Target, a DUF493 domain-containing protein from Planctomycetaceae: MKNHLPPQDLLEATHDFPCPYTFKIIGLANESFIQDVVSAVRKGMQFDFDPPYESRESSGGKHIALTFEPVAENSTQVLSVYSEIQTIEGVILLL

Starting antibody Fv, with heavy (HC) and light (LC) chains each numbered sequentially: VH: EVQLVQSGAEVKKPGASVKVSCKASGYTFELYVIHWVRQAPGQGLEWIGGILPIIEEPKYRQKFQGRVTMTADTSTSTVYMELSSLRSEDTAVYYCARSEVGTGSWLIGSYFDVWGQGTLVTVSS VL: DVQVTQSPSSLSASVGDRVTITCRSSQSTVLDYFKRGFSWYLHKPGKAPQLLIYEASKRASGVPDRFSGSGSGTDFTLTISSLQPEDFATYYCMQSFVTPATFGQGTKVEIK

Here is the predicted structure of the unmutated complex.
């Protein structure tokens, strides 16, 4: 399964920035994965705090879904977050 | 081998409900979208909705909102579609179909690479 | 909803003929990303539909070379370069770049 980053012109055509943007990341359920994703979102958003998120483990406990809904200022910021997340070992889906 | 196997044909009266199952095998069930598509006699194909089992939040075509429920059972790798308040125009063959998730959205850019064999639902007085 | 208009509704052809089927969407898909939401299916009575072409021009696994797809924007084409006996079926295009996914009304390809 391949996940492709949305192109910048698609992000601009489908969003009126600044706006809330939903990042949903699926990976193996473990604490280091959660910490890595939180750090990647913080870095990509240039926050000085850990962004709030929701998590949900799959019914078998094998996978975890992390959902962040920060206010993105522009499409470059969204792509920066995606870029940081793509380097994380354990990412299975980037929605 | 990736397969989707559906439950058997159903005959229902108007006002009843029907629940069709779609059992998946040969792939990681939670990570692919399952869609439902129907074809009424002499008509084309119509998308009903879809579900991505790992997030368990289905999305429905608006015309079916309030009448359709899609659920997933990871322990049996099975998706269910329930359609309530049946009318004669709901008579159709109902297909489940698999797609990969899209970038930035599980529905945008979907294409249905594997289909179930279809389930005939007949609604008659 | 985005409407997809397929033409012709039916055609008669002989084995070996070149067949062209077109679909036009009611909204432009000028971005390359949006053509990723265009696909073609073959459907025979009593069988499940079968994916032929995805992302406008990519053949699905196991689909013969005689099937090709092209297009962008509002106009998309499926071509069968040399029709075979197993190709007599109804063909559907589908767009999924705008939810809900919508299908063309179908093109029935019959033996002449």
């Amino acid at each position: 399964m391949k996940n492709h980053l949305p192109p910048q012109d698609l992000l601009e055509a489908t969003h009126d920035f600044p706006c809330p943007y939903t990042f949903k990341i699926i990976g193996l359920a473990n604490e280091s994965f959660i910490q890595d994703v939180v750090s990647a979102v913080r870095k990509g958003m240039q926050f000085d705090f850990d962004p709030p998120y929701e998590s949900r483990e799959s019914s078998g406990g094998k996978h975890i879904a992390l959902t962040f809904e920060p206010v993105a200022e522009n499409s470059t910021q969204v792509l920066s977050v995606y870029s940081e997340i793509q380097t994380i070992e354990g990412v299975i889906l980037l929605l | 081998e990736v397969q989707l196997v559906q439950s058997g044909a159903e005959v229902k009266k108007p006002g009843a409900s029907v629940k069709v199952s779609c059992k998946a095998s040969g792939y990681t069930f939670e990570l692919y979208v399952i869609h439902w598509v129907r074809q009424a006699p002499g008509q084309g194909l119509e998308w009903i909705g879809g579900i991505l089992p790992i997030i368990e939040e289905p999305k429905y075509r608006q015309k079916f909102q309030g009448r359709v429920t899609m659920t997933a059972d990871t322990s049996t790798s099975t998706v269910y579609m329930e359609l309530s308040s049946l009318r004669s125009e709901d008579t159709a063959v109902y297909y489940c179909a698999r797609s990969e998730v899209g970038t930035g959205s599980w529905l945008i850019g979907s294409y249905f690479d594997v289909w179930g064999q279809g389930t005939l639902v007949t609604v008659s007085s | 909803d985005v409407q997809v208009t397929q033409s012709p509704s039916s055609l008669s052809a002989s084995v070996g003929d070149r067949v062209t089927i077109t679909c036009r969407s009611s909204q432009s898909t000028v971005l390359d990303y949006f053509k990723r939401g265009f696909s073609w299916y073959l459907h025979k009575p009593g069988k499940a539909p079968q994916l032929l072409i995805y992302e406008a021009s990519k053949r699905a696994s196991g689909v013969p070379d005689r099937f090709s797809g092209s297009g962008s924007g509002t106009d998309f084409t499926l071509t069968i370069s040399s029709l075979q006996p197993e190709d007599f079926a109804t063909y559907y295009c589908m767009q999924s770049f705008v939810t809900p996914a919508t299908f063309g009304q179908g093109t029935k390809v019959e033996i002449k």

All structures here are predicted, and the binding outcomes are computed from them rather than measured.

## Design 1

HC E30L+G104Y replaces a glutamate hydrogen-bonded to target H63 and a glycine that grazes target L95. The variant is predicted to be beneficial and becomes the current lead. HC L30 only brushes target H63, but HC Y104 rests against target P6 and L10. HC I54 and I55 gain nonpolar contacts, while HC L31 and L52 lose some. Covering nonpolar surface with the new ring may outweigh the lost bond, though neither substitution is tested alone.

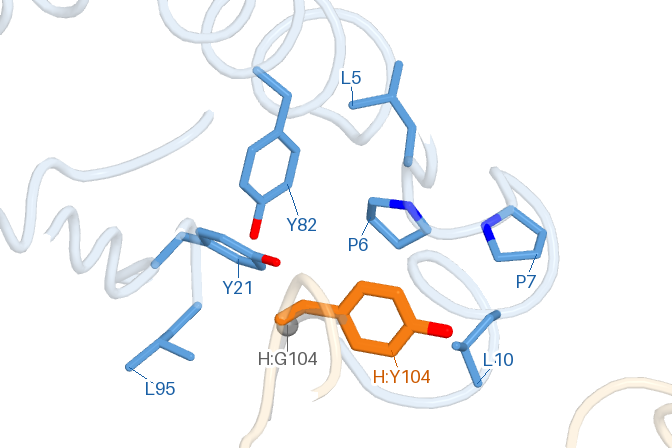
HC G104Y near target P6, L10 and L95, with the old residue gray, the new orange and the target's blue. Here and below, any dashes link polar atoms that lie close in one sampled model; the discussion ignores those that don't recur across predictions.

## Design 2

HC L52I+E56T changes a leucine touching target L93 and a glutamate hydrogen-bonded to target R56 and S59. The prediction points to a loss for binding. HC I52 meets target L95 instead, and HC T56 holds no stable contact. The missing hydrogen bonds are a likely cost.

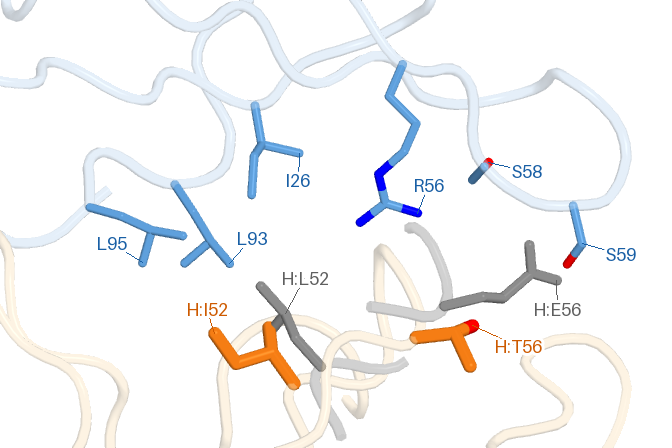
HC L52I+E56T near target R56, S59, L93 and L95.

## Design 3

HC I54L+S105W alters an isoleucine seated against target I26, H63 and I92, and a serine skimming target L95. Under this pair, the interface is expected to weaken. HC W105 reaches target L10, T14 and H15, but HC L54 trades target I92 for L93, and HC I55 and E56 lose contacts. Leucine's different branching may unsettle this loop, CDR-H2.

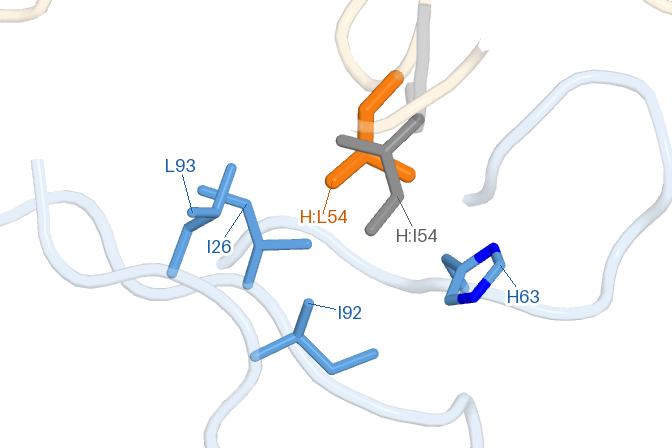
HC I54L with target I26, H63, I92 and L93.

## Design 4

HC W106K + LC F34D removes aromatic rings lying against target L95 and L10, respectively. The pair seems to help predicted binding and is carried into the current lead. Neither new residue makes a persistent contact, although HC L31 regains target L93. The contacts do not readily explain the gain.

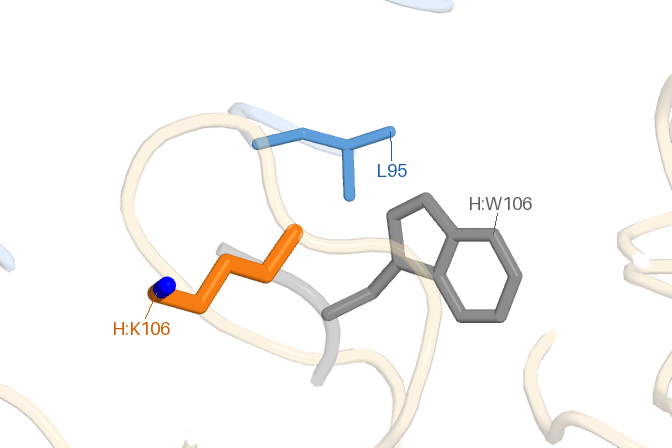
HC W106K beside target L95.

## Design 5

HC T103I + LC D32S replaces a threonine grazing target H4 and L95 and an aspartate without a stable partner. The computed verdict is detrimental. HC I103 meets target H4 and P6, LC S32 hydrogen-bonds to target D9, and HC Y104 adds contacts. However, HC I54 leaves target I92 and HC E56 fits less closely against target S59, which may offset those additions.

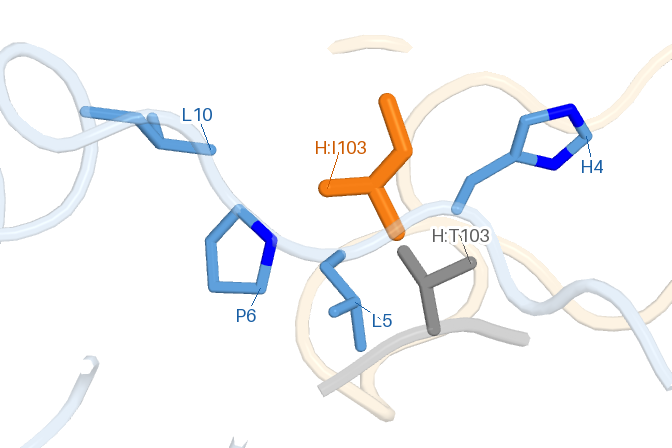
HC T103I near target H4, L5, P6 and L10.

## Design 6

HC E56Y+G102A changes the glutamate bonded to target R56 and S59 and a glycine just reaching target L95. The model suggests a loss for binding. Neither replacement engages the target steadily. A new salt bridge between HC E57 and target R56 apparently fails to compensate for the lost hydrogen bonds.

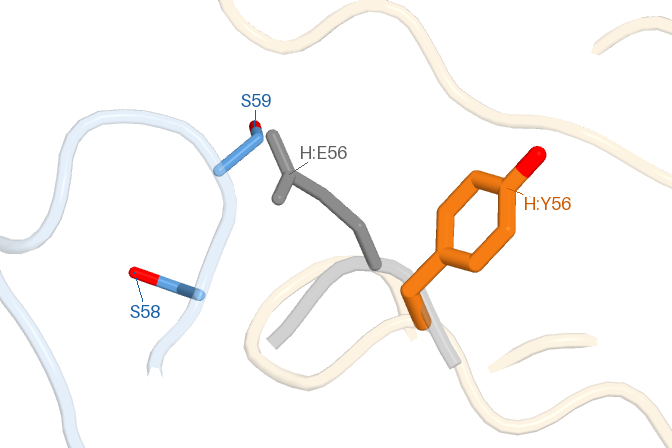
HC E56Y beside target S58 and S59.

## Design 7

HC I54V + LC V30R+Y33P alters the isoleucine on target I26, H63 and I92, a valine brushing target L10 and T14, and a tyrosine on target L10. With these substitutions, the modelled interface becomes much weaker. HC V54 loses target I92, and neither new LC residue holds a contact. Proline may distort CDR-L1 as well as remove its ring, but the effects cannot be separated.

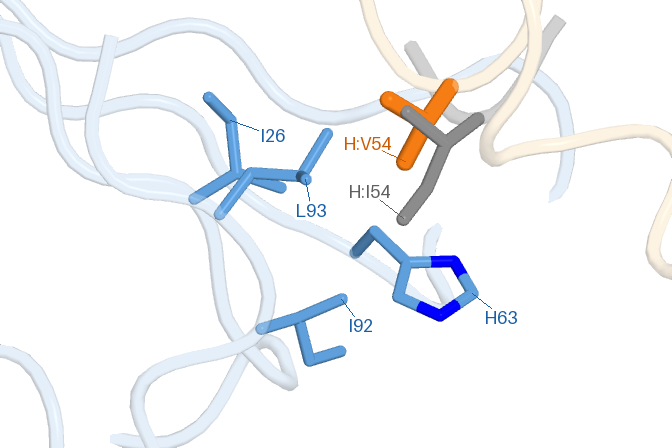
HC I54V with target I26, H63, I92 and L93.

## Design 8

HC L52K+Y104K replaces residues resting on target L93 and P6, respectively. The pair appears to hurt predicted binding severely. The pose shifts and HC K52 disengages, while HC K104 lies along target Y21 and L95 and bonds to the target T22 backbone. Placing charges against this largely nonpolar surface is probably costly, because they must shed water.

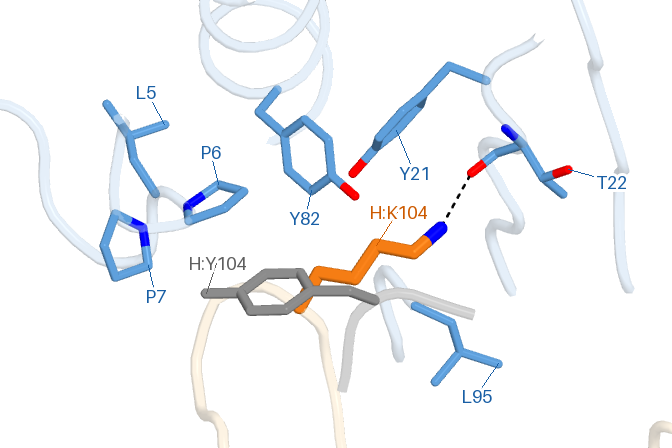
HC Y104K near target P6, Y21, T22 and L95.

## Design 9

HC I55L+Y104V changes an isoleucine touching target I26 and A65, with a backbone bond to target R56, and the tyrosine on target P6. The variant is computed to be detrimental. HC L55 keeps that bond but exchanges target A65 for K24 and L95, while HC V104 contacts target P6, Y82 and L95. HC E56 loses its backbone bond, suggesting a less well seated CDR-H2.

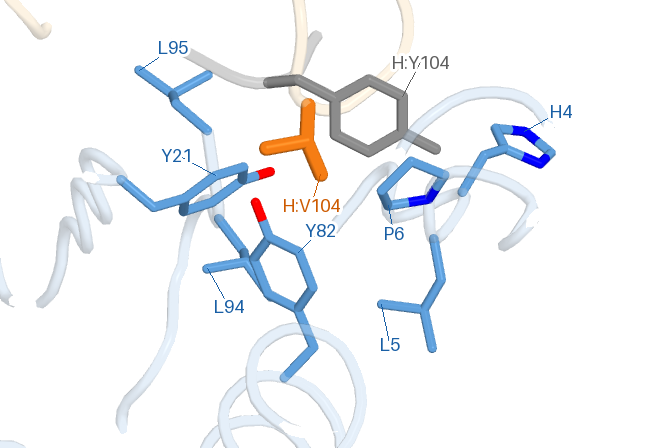
HC Y104V near target P6, Y82 and L95.

## Design 10

HC L31D+I54L + LC Y33I replaces a leucine on target L93, the isoleucine on target I26, H63 and I92, and the tyrosine on target L10. The prediction amounts to a large loss for binding. HC D31 touches target K2 instead, HC L54 again swaps target I92 for L93, and LC I33 meets target D9 and L10. Poorer nonpolar fit around target I92 and L93 may contribute.

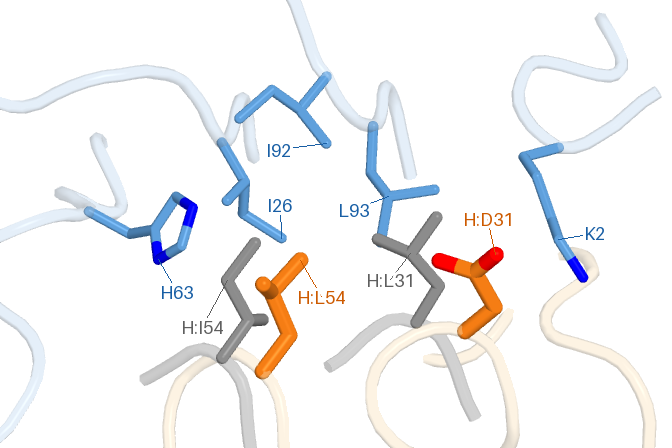
HC L31D+I54L with target K2, I26, H63, I92 and L93.

## Design 11

HC I54N + LC Y33E substitutes the same isoleucine, on target I26, H63 and I92, and the same tyrosine, on target L10. Under this pair, the interface is predicted to become far weaker. No reliable pose emerges, so new contacts cannot be assigned. Polar groups plausibly suit these hydrophobic patches poorly.

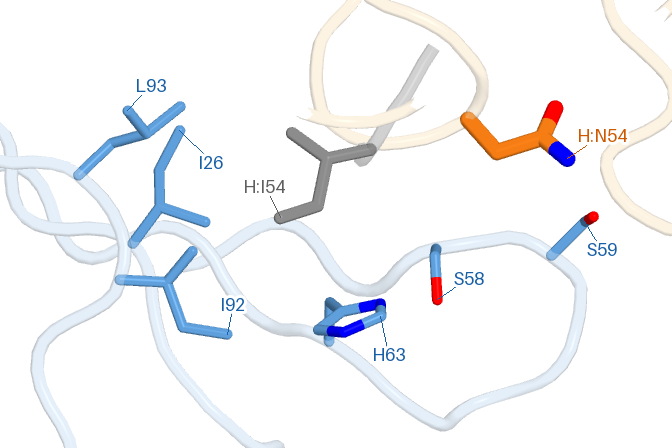
HC I54N, overlaid on the earlier design's pose, near target I26, H63 and I92.

## Design 12

HC E57V+Y104R + LC Y33A changes a glutamate salt-bridged to target K24 and the tyrosines on target P6 and L10. In the model, the combination seems to harm binding greatly. HC V57 touches target R56, HC R104 moves to target T22, and LC A33 stays on target L10. Losing the salt bridge, both rings and the HC E56 backbone bond probably has a cumulative cost.

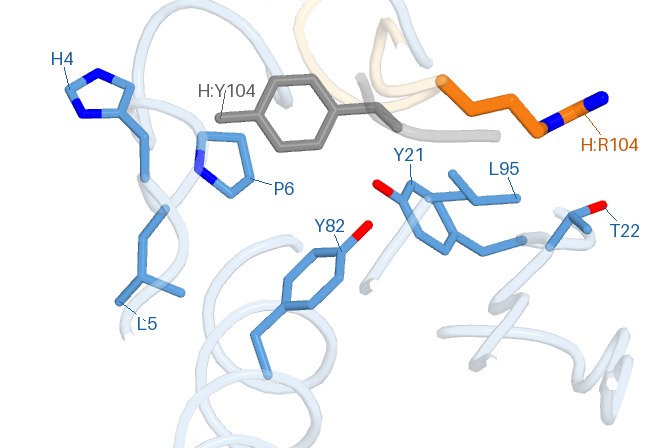
HC Y104R near target P6, Y21 and T22.

## Design 13

HC L31R+V33A+T103V replaces the leucine on target L93, a valine without a lasting contact, and the threonine grazing target H4 and L95. The computed verdict is beneficial, making this the current lead. HC R31 hydrogen-bonds to the target I92 backbone, while HC A33 remains unengaged. HC V103 nestles among target P6, Y82, L94 and L95, with a main-chain hydrogen bond to L94. Valine resembles threonine in shape but lacks its hydroxyl, which may suit this nonpolar site, although the other substitutions could share the credit.

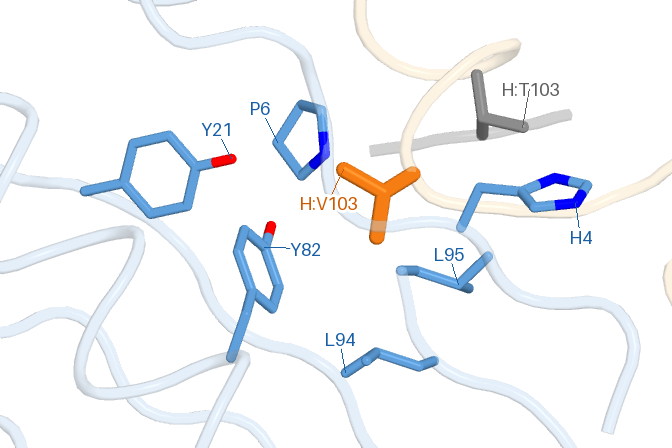
HC T103V with target P6, Y82, L94 and L95.

## Design 14

HC V103N + LC L31Y alters that valine, set among target P6, Y82, L94 and L95, and a leucine against target A13 and T14. The result reads as a loss for predicted binding. HC N103 retains only target L94, whose main-chain bond passes to HC Y104, and LC Y31 finds no stable partner. The amide may be too polar for its site, and the tyrosine too large for its own.

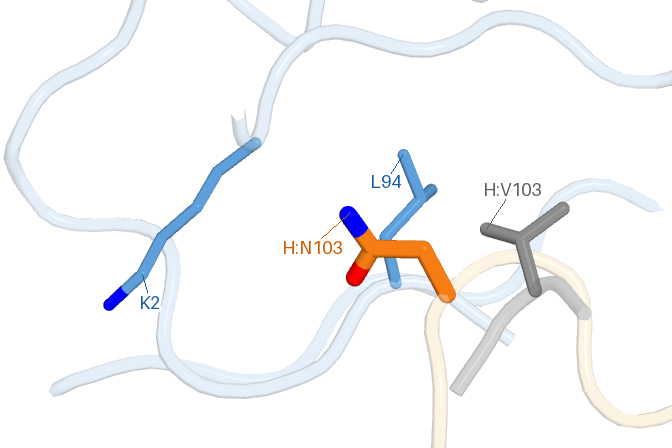
HC V103N near target K2 and L94, with the old binder overlaid on the new pose.

## Design 15

HC I54V+K106S changes the isoleucine on target I26, H63 and I92, and a lysine that now hydrogen-bonds to target Y82 and the target backbone at T22 and L95. The modelled interface becomes neither clearly stronger nor weaker, so the current lead stands. HC V54 keeps the same partners, HC S106 disengages, and HC I55 gains target E57, S58 and H63. Valine, β-branched like isoleucine, seems tolerable here, and the lysine's bonds may be dispensable or compensated.

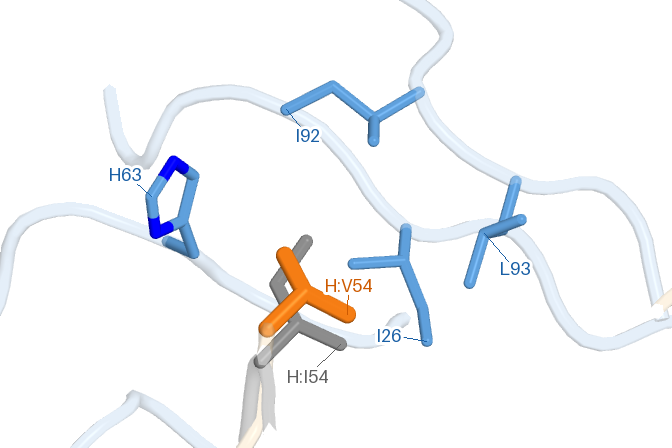
HC I54V beside target I26, H63 and I92.

## Design 16

HC I55L+L107A replaces the isoleucine on target I26 and A65 and a leucine covering target P6, L10 and L11. The pair appears to impair computed binding. HC L55 preserves its contacts, including the backbone bond to target R56, but HC A107 reaches only target L10, and HC E56 loses its backbone bond. Reduced hydrophobic cover and a disturbed CDR-H2 are both plausible causes.

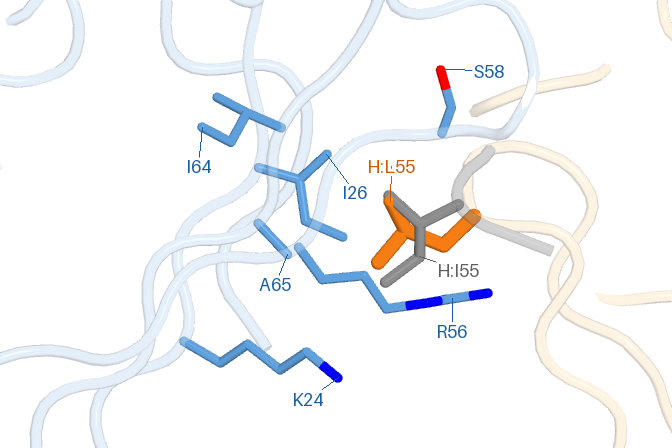
HC I55L near target I26, R56 and A65.

## Design 17

HC I54L + LC D32L alters the isoleucine on target I26, H63 and I92 and an unengaged aspartate. The variant is predicted to be strongly detrimental. HC L54 gives up target I92 and extends to target R56, S58 and A65, with a backbone bond to R56, while LC L32 merely skims target D9. The added contacts may reflect a displaced loop rather than a better fit.

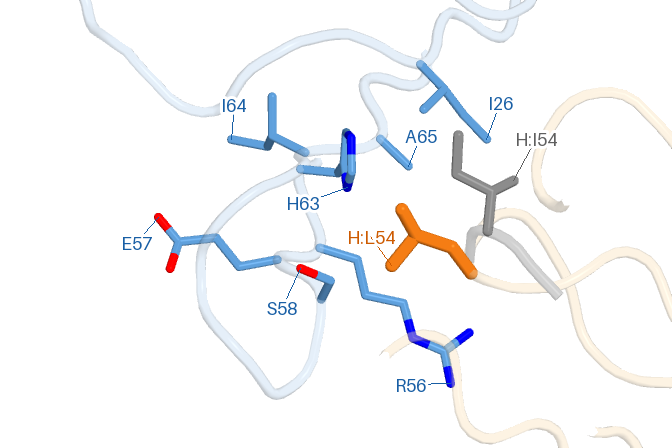
HC I54L near target I26, R56, S58, H63 and A65, with the old binder overlaid on the new pose.

## What the target wants

Design 13 is the best overall, with a confidently modelled interface and far better predicted binding than the start. It carries HC E30L+L31R+V33A+T103V+G104Y+W106K and LC F34D.

Final sequence: VH: EVQLVQSGAEVKKPGASVKVSCKASGYTFLRYAIHWVRQAPGQGLEWIGGILPIIEEPKYRQKFQGRVTMTADTSTSTVYMELSSLRSEDTAVYYCARSEVGVYSKLIGSYFDVWGQGTLVTVSS VL: DVQVTQSPSSLSASVGDRVTITCRSSQSTVLDYDKRGFSWYLHKPGKAPQLLIYEASKRASGVPDRFSGSGSGTDFTLTISSLQPEDFATYYCMQSFVTPATFGQGTKVEIK

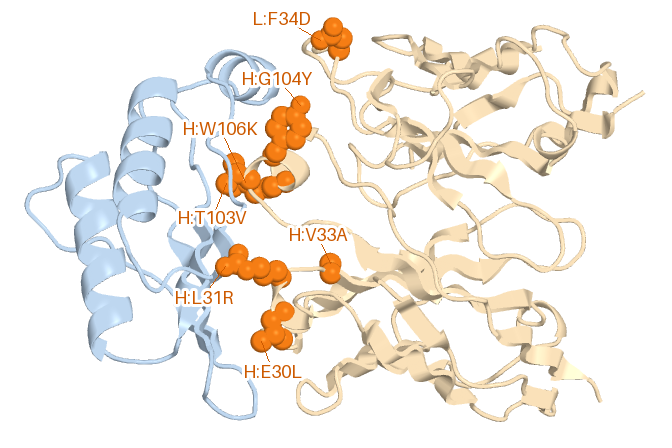
The final complex, with the target pale blue, the binder pale orange and side chains that differ from the start as orange spheres.

Because substitutions always come in groups, preferences at single positions are inferences. In CDR-H2, the predictions favor β-branched hydrophobic residues at HC 54 and 55, against target I26, H63, A65 and I92. Beside them, they favor glutamates at HC 56 and 57, for hydrogen bonds to target R56 and S59 and a salt bridge to target K24.

In CDR-H3, they favor a compact valine at HC 103, among target P6, Y82, L94 and L95, with the unvaried HC V101 on target L93 and L95. Larger hydrophobic side chains (HC Y104 and L107, LC L31 and Y33) cover the target from P6 to T14. Charge is accommodated at HC 31, HC 106 and LC 34.

The predictions disfavor designs that put leucine at HC 54 or 55, replace HC E56, introduce isoleucine or asparagine at HC 103, or remove the rings of HC Y104 or LC Y33. New contacts elsewhere do not make up, in these models, for loosening the hold of CDR-H2 on target R56 and S59.